# Shaping a minibinder against a glycerophosphodiester phosphodiesterase family protein

A protein surface built from strands and loops poses a mixed chemical problem. Its hydrophobic side chains favor burial, but any polar group covered along with them needs a partner to replace the water it loses. Here the surface belonged to a glycerophosphodiester phosphodiesterase family protein from Actinomycetes, possibly a single domain of it, and the partner was a 65-residue minibinder. All structures and binding effects described here were predicted by computation rather than measured.

Target sequence: MSRRRTADDYEFFDAPFAAMAHRGGWDALVPARFENSLLAFEHAVNDLGYRYVETDVHATADGVLVALHDTRLDRVTDMHGAVAGLPWRVVRRARIGGSEPVPTMDEVFEALPNTRINIDIKESGAIGLFTIRGVGVV

Starting binder: LPPLLFRVVVIIYDKDGNETIEEYEFHAGEPYERTIPRKDDTTKLVIRKYDPKGRLRQYIIVNIH

Folding the sequences together gives this model.
């Protein structure tokens, strides 16, 4: 007899494999509070089968590109303040979801070498210095 | 002769849709960082990284708002 009619089966199997994993995506195992973390990106690609991820970029005061949607650390990390007003040595201490560091874009590219990556540069992240590296692009 | 490690093609779009294409080769034993400064009218970068056999290994789209 068919099991396709249960709500649990339908909801659990309706993952959007045809779309980008927005900010690394989320599910029951890696919830949305981990957005834009390496944990979220790696889970989307390795466990959920995404080939395409989306992330957002801001620059620290000293020009380090980091994955973060908001201009500020406050919503998703344990720290406060605008990323553009803080140096990387400060931002690197912030923890997404209570445990995960804010990744640099170098770290994202190194973690996702066979994945298509869509990057949106937000207002404060419009600083346009990009570096090409042997593993990926920064 | 140091071996080729990878090749990167960057397509740079301006606000009018004009394309500039940059190509970079990275060889063993050389620095492999390149800086692509954002121009005021750049709206998009399409970046493709190829291994020495010509296989696409990374594909990045940068949208600048």
């Amino acid at each position: 007899m068919s099991r396709r009619r249960t709500a649990d089966d339908y909801e659990f199997f309706d993952a959007p494999f045809a779309a980008m994993a927005h900010r690394g995506g989320w599910d029951a195992l890696v919830p949305a509070r981990f957005e834009n973390s390496l944990l979220a990106f790696e889970h989307a690609v390795n466990d959920l089968g995404y080939r395409y991820v989306e992330t957002d970029v801001h620059a620290t005061a000293d020009g380090v590109l980091v994955a973060l949607h908001d201009t500020r650390l406050d919503r998703v990390t344990d720290m406060h303040g605008a990323v553009a007003g803080l140096p990387w040595r400060v931002v690197r201490r912030a923890r997404i979801g209570g445990s995960e560091p804010v990744p640099t874009m170098d770290e994202v590219f190194e973690a996702l070498p066979n994945t298509r990556i869509n990057i949106d540069i937000k207002e404060s992240g419009a600083i346009g210095l990009f570096t090409i590296r042997g593993v990926g692009v920064v | 002769l140091p071996p080729l490690l990878f090749r990167v093609v960057v397509i740079i779009y301006d606000k009018d849709g004009n394309e500039t294409i940059e190509e970079y080769e990275f060889h063993a034993g050389e620095p492999y960082e390149r800086t692509i400064p954002r121009k005021d009218d750049t709206t998009k970068l399409v970046i493709r990284k190829y291994d020495p056999k010509g296989r696409l290994r990374q594909y990045i789209i940068v949208n600048i708002h």

Each variant was made from, and compared with, the baseline, meaning the best design up to that point. Replacements always refer to the binder. The starting design had no reliable placement on the target.

## Facing the target's C-terminal segment

F6W+R38V left predicted binding unchanged. In the variant's model, W6 on the binder's first strand lay against target G134 and V135 and hydrogen-bonded to the V135 backbone, while binder loop residue V38 met target I127. These contacts brought no clear advantage, and the pair was set aside.

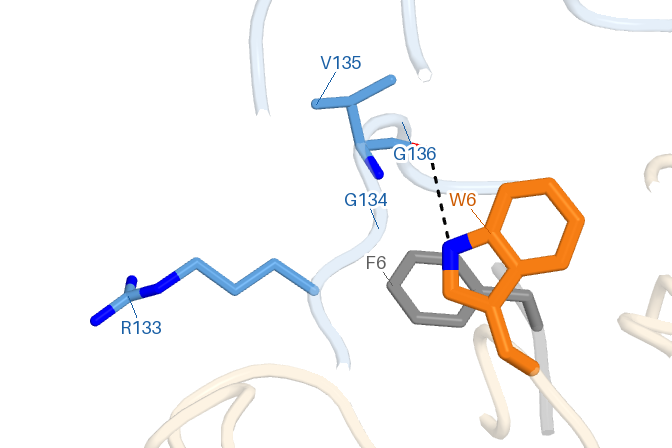
F6W beside target R133 to G136, with the old side chain gray, the new one orange and target residues blue. Throughout, dashed lines are the polar contacts of just the one model drawn; a bond that most other predictions lack is treated as absent in the text.

F26M, on the second strand, made no appreciable difference to predicted binding. The flexible methionine that replaced the aromatic ring only grazed target I132, R133 and G134.

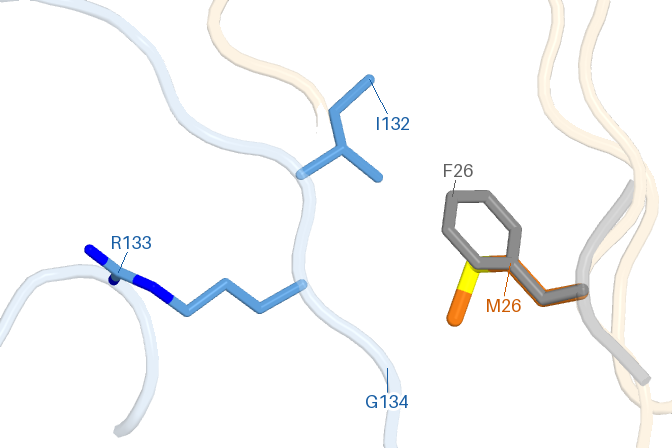
F26M near target I132, R133 and G134, with the old binder overlaid on the new pose.

With F6Y, predicted binding stayed about the same. Tyrosine added a hydroxyl to the ring but made only glancing contact with target V135.

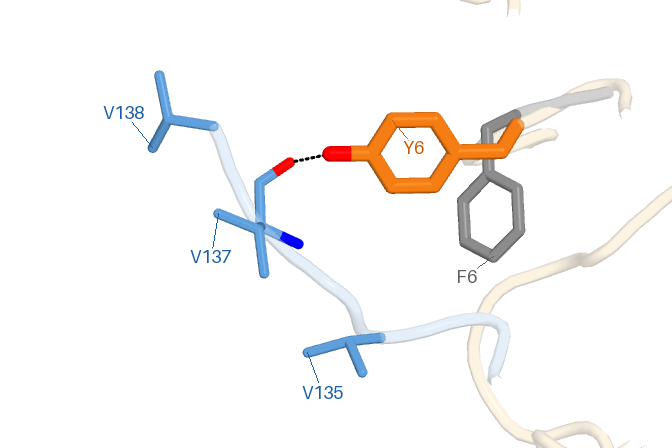
F6Y in an overlay near target V135, V137 and V138.

R34Q, on the third strand, also left predicted binding unchanged. With a neutral amide in place of the positive charge, the binder still lacked a dependable placement. The starting design remained the baseline.

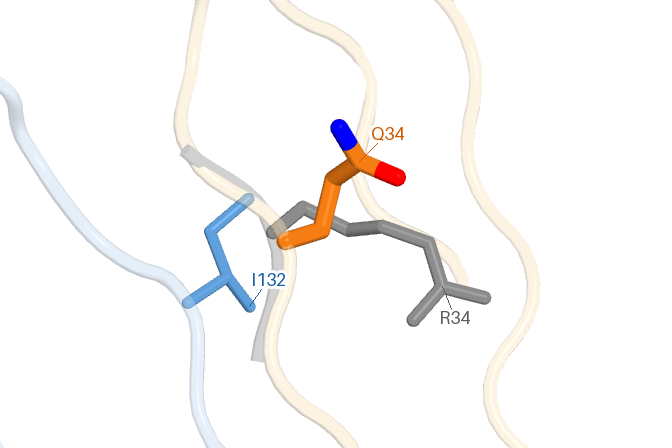
R34Q in an overlay beside target I132.

## The fifth strand and the wider interface

Y59E greatly improved predicted binding and became the baseline. The binder now had a defined placement, in which E59 on its fifth strand made backbone hydrogen bonds with target T115 and I117, touched target F12 and formed a salt bridge with target R116. Tyrosine offered the same backbone groups but no negative charge, so the salt bridge probably helped set the strand in register.

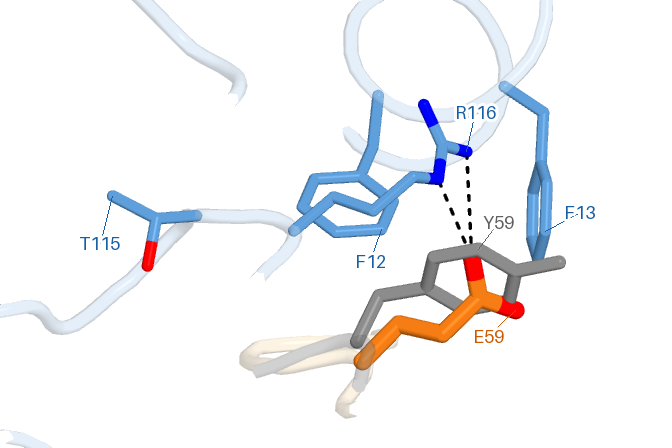
Y59E in an overlay with target F12, F13, T115 and R116.

Next door, Q58L reduced predicted binding. Glutamine had rested against target F109 and hydrogen-bonded to the target backbone at F109 and L112. Leucine preserved the packing but had no amide to supply those bonds, a likely reason for the decline. A salt bridge from binder R55 to target D8 also disappeared.

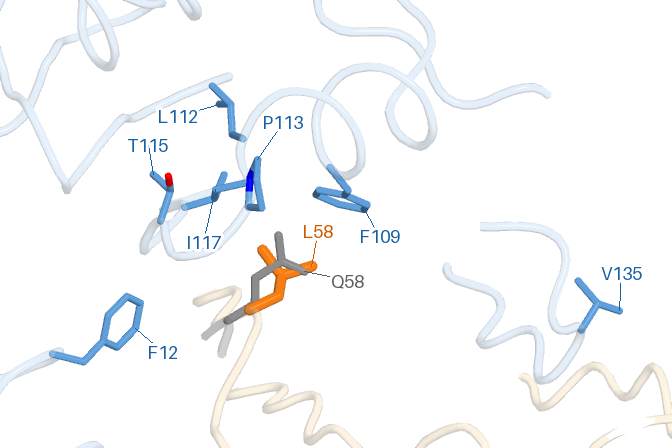
Q58L among target F109, L112, P113 and I117.

F6Y, tried on the baseline carrying E59, left predicted binding essentially unchanged. Phenylalanine had made no consistent target contact, whereas tyrosine hydrogen-bonded to the backbone of target R133. That bond may merely have replaced one to water, and the binder kept F6.

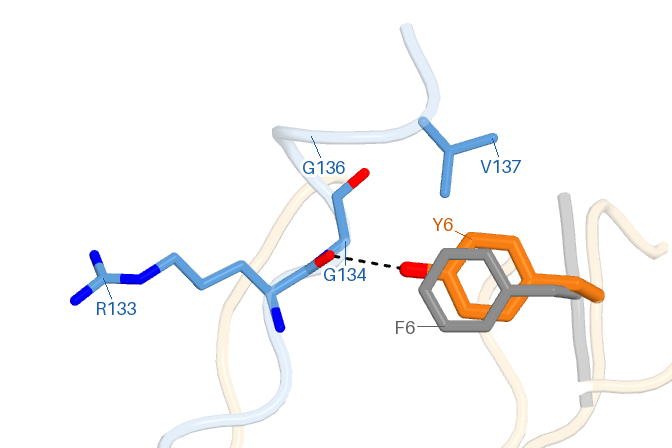
F6Y near target R133, G134, G136 and V137.

Predicted binding was reduced by R57T+E59D. Binder T57 kept the backbone pairing with target N114 but lost arginine's additional hydrogen bond to it. Binder D59 retained the salt bridge to target R116 and the pairing with I117, but not that with T115. The binder also shifted, and its Q58 lost the bond to target L112. The shorter side chains may have fitted less well, though their effects could not be separated.

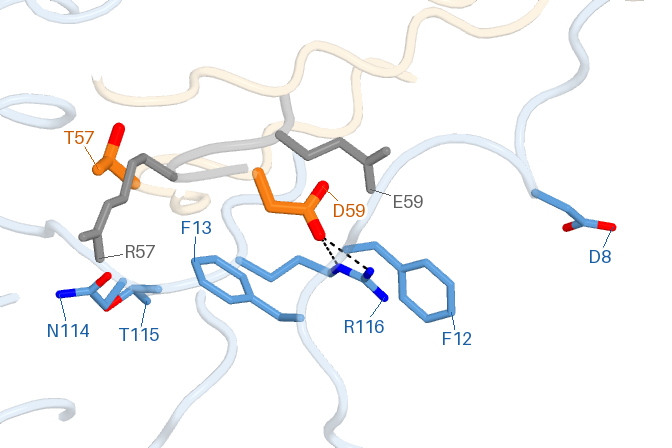
R57T+E59D with target F12, F13, N114, T115 and R116.

## The third and fifth strands

R34I produced a large improvement in predicted binding and joined E59 in the baseline. Arginine had engaged target I132 only through backbone pairing, which isoleucine kept while adding side-chain contact. A branched, strand-favoring hydrocarbon plausibly suited this nonpolar neighbor better than a charged group did. Nearby contacts rearranged as well: binder Y32 met target I132 in place of binder Y24, F26 and I36, and binder G29 paired with the backbone of target G136.

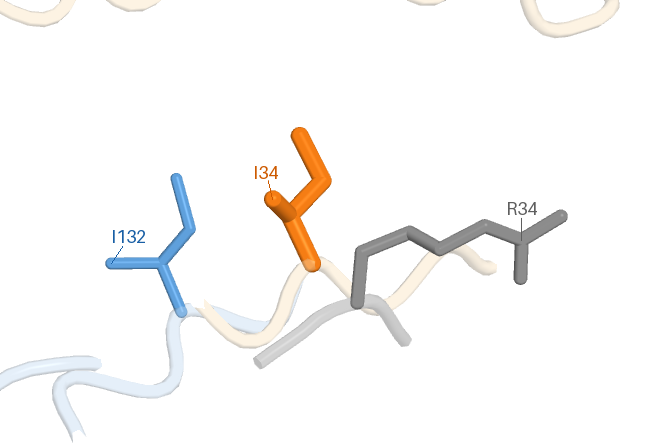
R34I in an overlay beside target I132.

Q58W+I61H sharply reduced predicted binding. In the baseline, binder Q58 had bonded to the target backbone, while binder I61 had leaned on target R116 and paired with target I117 and I119. With rings at both fifth-strand positions, the binder could no longer be placed reliably. This variant alone could not show which replacement was responsible.

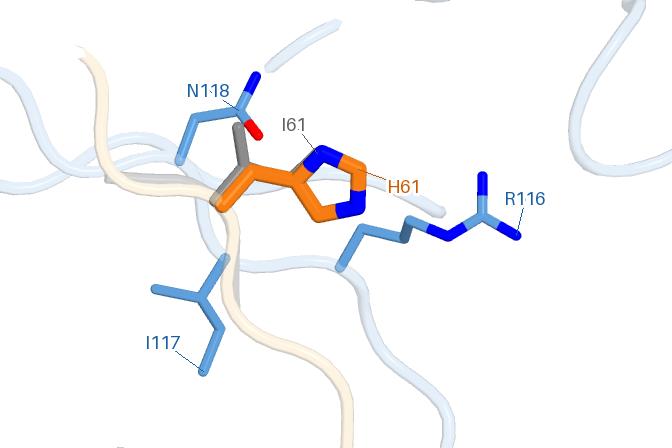
I61H near target R116, I117 and N118.

With P31S+I61S, predicted binding was greatly reduced. Binder loop position 31 only brushed target G134 and V135, whether proline or serine. Binder S61 preserved the backbone pairing but lost isoleucine's contact with target R116, and binder I34 no longer nestled against target I132. Serine was perhaps too small and polar to cover the arginine's hydrocarbon stem, although removing proline could also have loosened the loop.

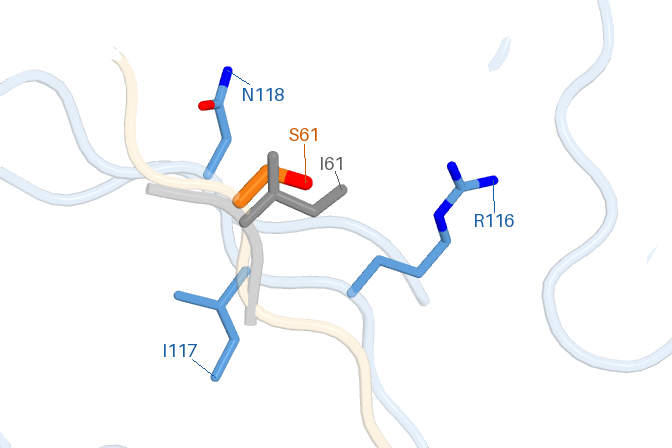
I61S near target R116, I117 and N118.

## The fifth strand and its entry loop

L56D reduced predicted binding. Leucine, in the loop leading into the fifth strand, had rested on target F12. Aspartate still reached that ring, and it added contact with target F13 and a hydrogen bond to its backbone. The cost of drawing a carboxylate out of water beside aromatic rings may have outweighed these gains.

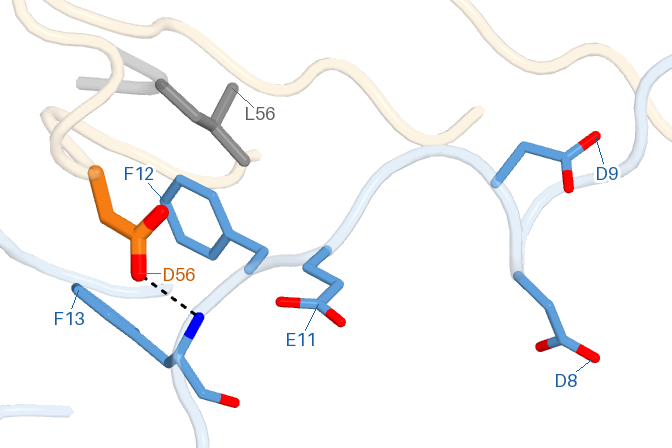
L56D among target D8, D9, E11, F12 and F13.

L56E likewise reduced predicted binding. The longer acid gave up leucine's contact with target F12 and only skimmed F13. Together, the two variants suggested that negative charge was poorly suited to this aromatic patch, which lay close to the target's acidic D8 and D9. The baseline kept L56.

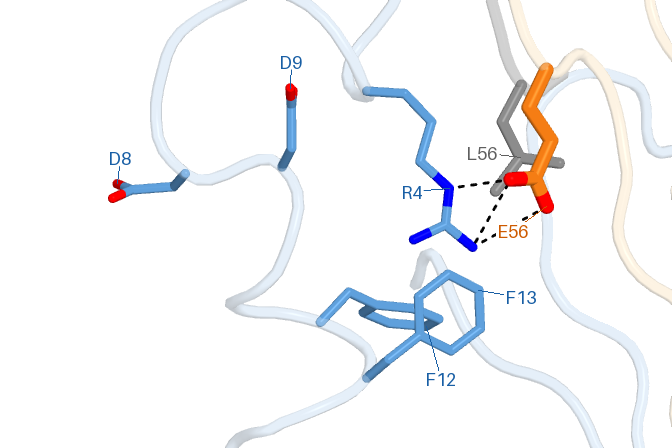
L56E among target R4, D8, D9, F12 and F13.

Q58W on its own caused a large reduction in predicted binding. Tryptophan spread across target F109, P113 and I132 and kept a hydrogen bond to the L112 backbone, but lost glutamine's bond to F109. Neighboring binder E59 also lost its pairing with target T115. As with leucine, hydrophobic contact apparently could not substitute for the amide's bonding. This replacement might therefore have sufficed to explain Q58W+I61H, leaving the histidine's effect unknown.

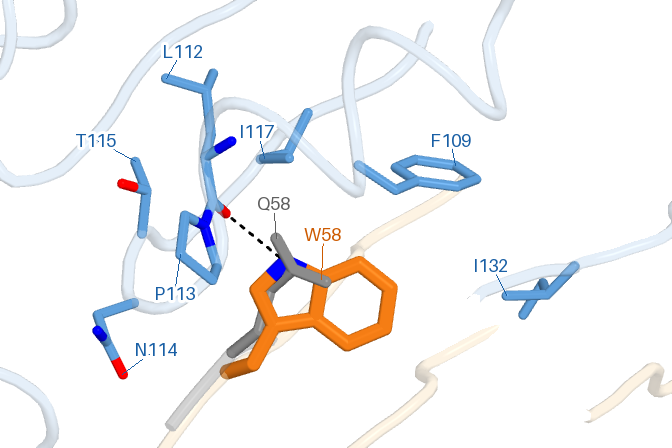
Q58W among target F109, L112, P113, T115 and I132.

G54N+E59S reduced predicted binding. Binder N54 made marginal contact with target T6, where glycine had made no lasting contact. Binder S59 maintained the backbone bonds with target T115 and I117 but could not form the salt bridge to R116. The result was consistent with a preference for an acid at position 59, although losing the loop glycine may have contributed.

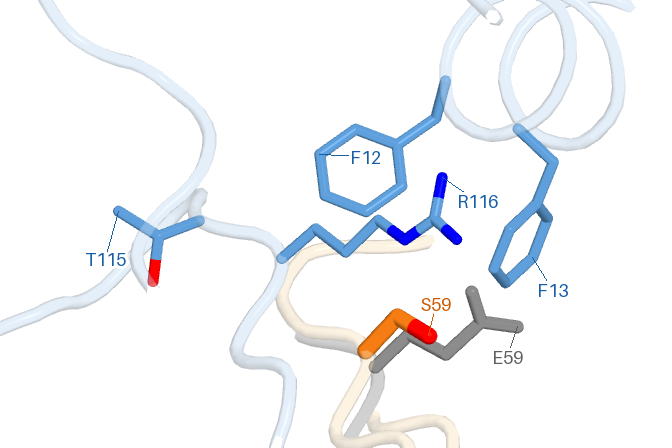
E59S with target F12, F13, T115 and R116.

Farther along the strand, V62W reduced predicted binding. Valine had fitted against target I119, I121 and F130. Tryptophan kept those neighbors and also reached target V57, L65, M105 and F109, yet binder I47 lost contact with target F130 and binder T35 lost its hydrogen bond to target T131. The bulky ring may have disturbed the surrounding fit, and valine was retained.

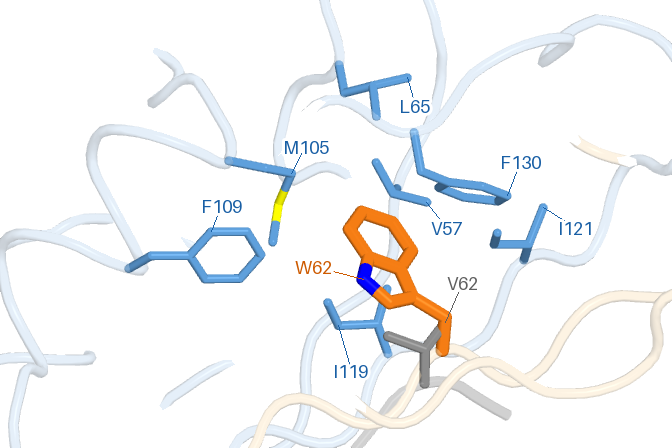
V62W among target V57, L65, M105, F109, I119, I121 and F130.

## The third strand and its adjoining loop

T35A+R38V improved predicted binding and was carried forward. Binder A35 stayed against target L129 but gave up threonine's hydrogen bond to target T131. Binder V38 kept the contact and backbone pairing with target G128 while losing arginine's bond to the target I127 backbone. Among other shifts, binder I36 gained contact with target F130. These exchanges did not clearly explain the improvement, and neither replacement was tested alone.

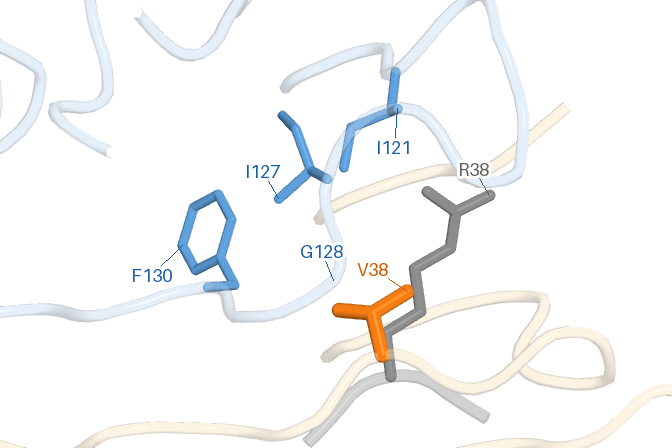
R38V near target I121, I127, G128 and F130.

## The interface as a whole

The best design overall carried R34I+T35A+R38V+Y59E. Its interface was modelled with confidence, and its predicted binding was greatly improved over the start.

Final binder: LPPLLFRVVVIIYDKDGNETIEEYEFHAGEPYEIAIPVKDDTTKLVIRKYDPKGRLRQEIIVNIH

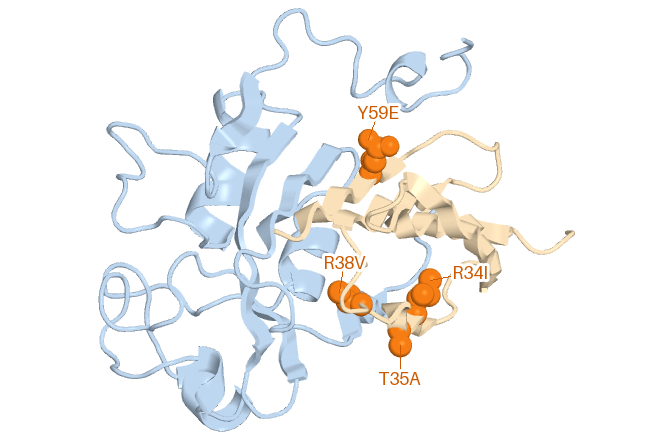
The final complex, with the target pale blue, the binder pale orange and the side chains changed from the start as orange spheres.

The predictions favored a binder that paired its backbone with two stretches of the target. Binder residues 57 to 65 ran alongside target N114 to K122, while the third strand and its flanking loops followed target G128 to G136. Binder L45, I47, I60 and V62 covered a hydrophobic surface that included target F109, I119, I121 and F130.

Within that framework, the clearest preferences were for glutamate at binder position 59, opposite target R116, and a branched hydrophobic residue at 34, against target I132. Binder position 58 favored glutamine, whose amide could bond to the target backbone, while 56 favored leucine and 62 a compact valine. Support for binder A35, V38, R57 and I61 was less direct, since it came from paired replacements.

The predictions argued against acids at binder position 56, leucine or tryptophan at 58 and tryptophan at 62, and more tentatively against serine at 59 or 61. Extra contacts were not enough in themselves: the favored side chains matched the charge, polarity and available space of the target beside them.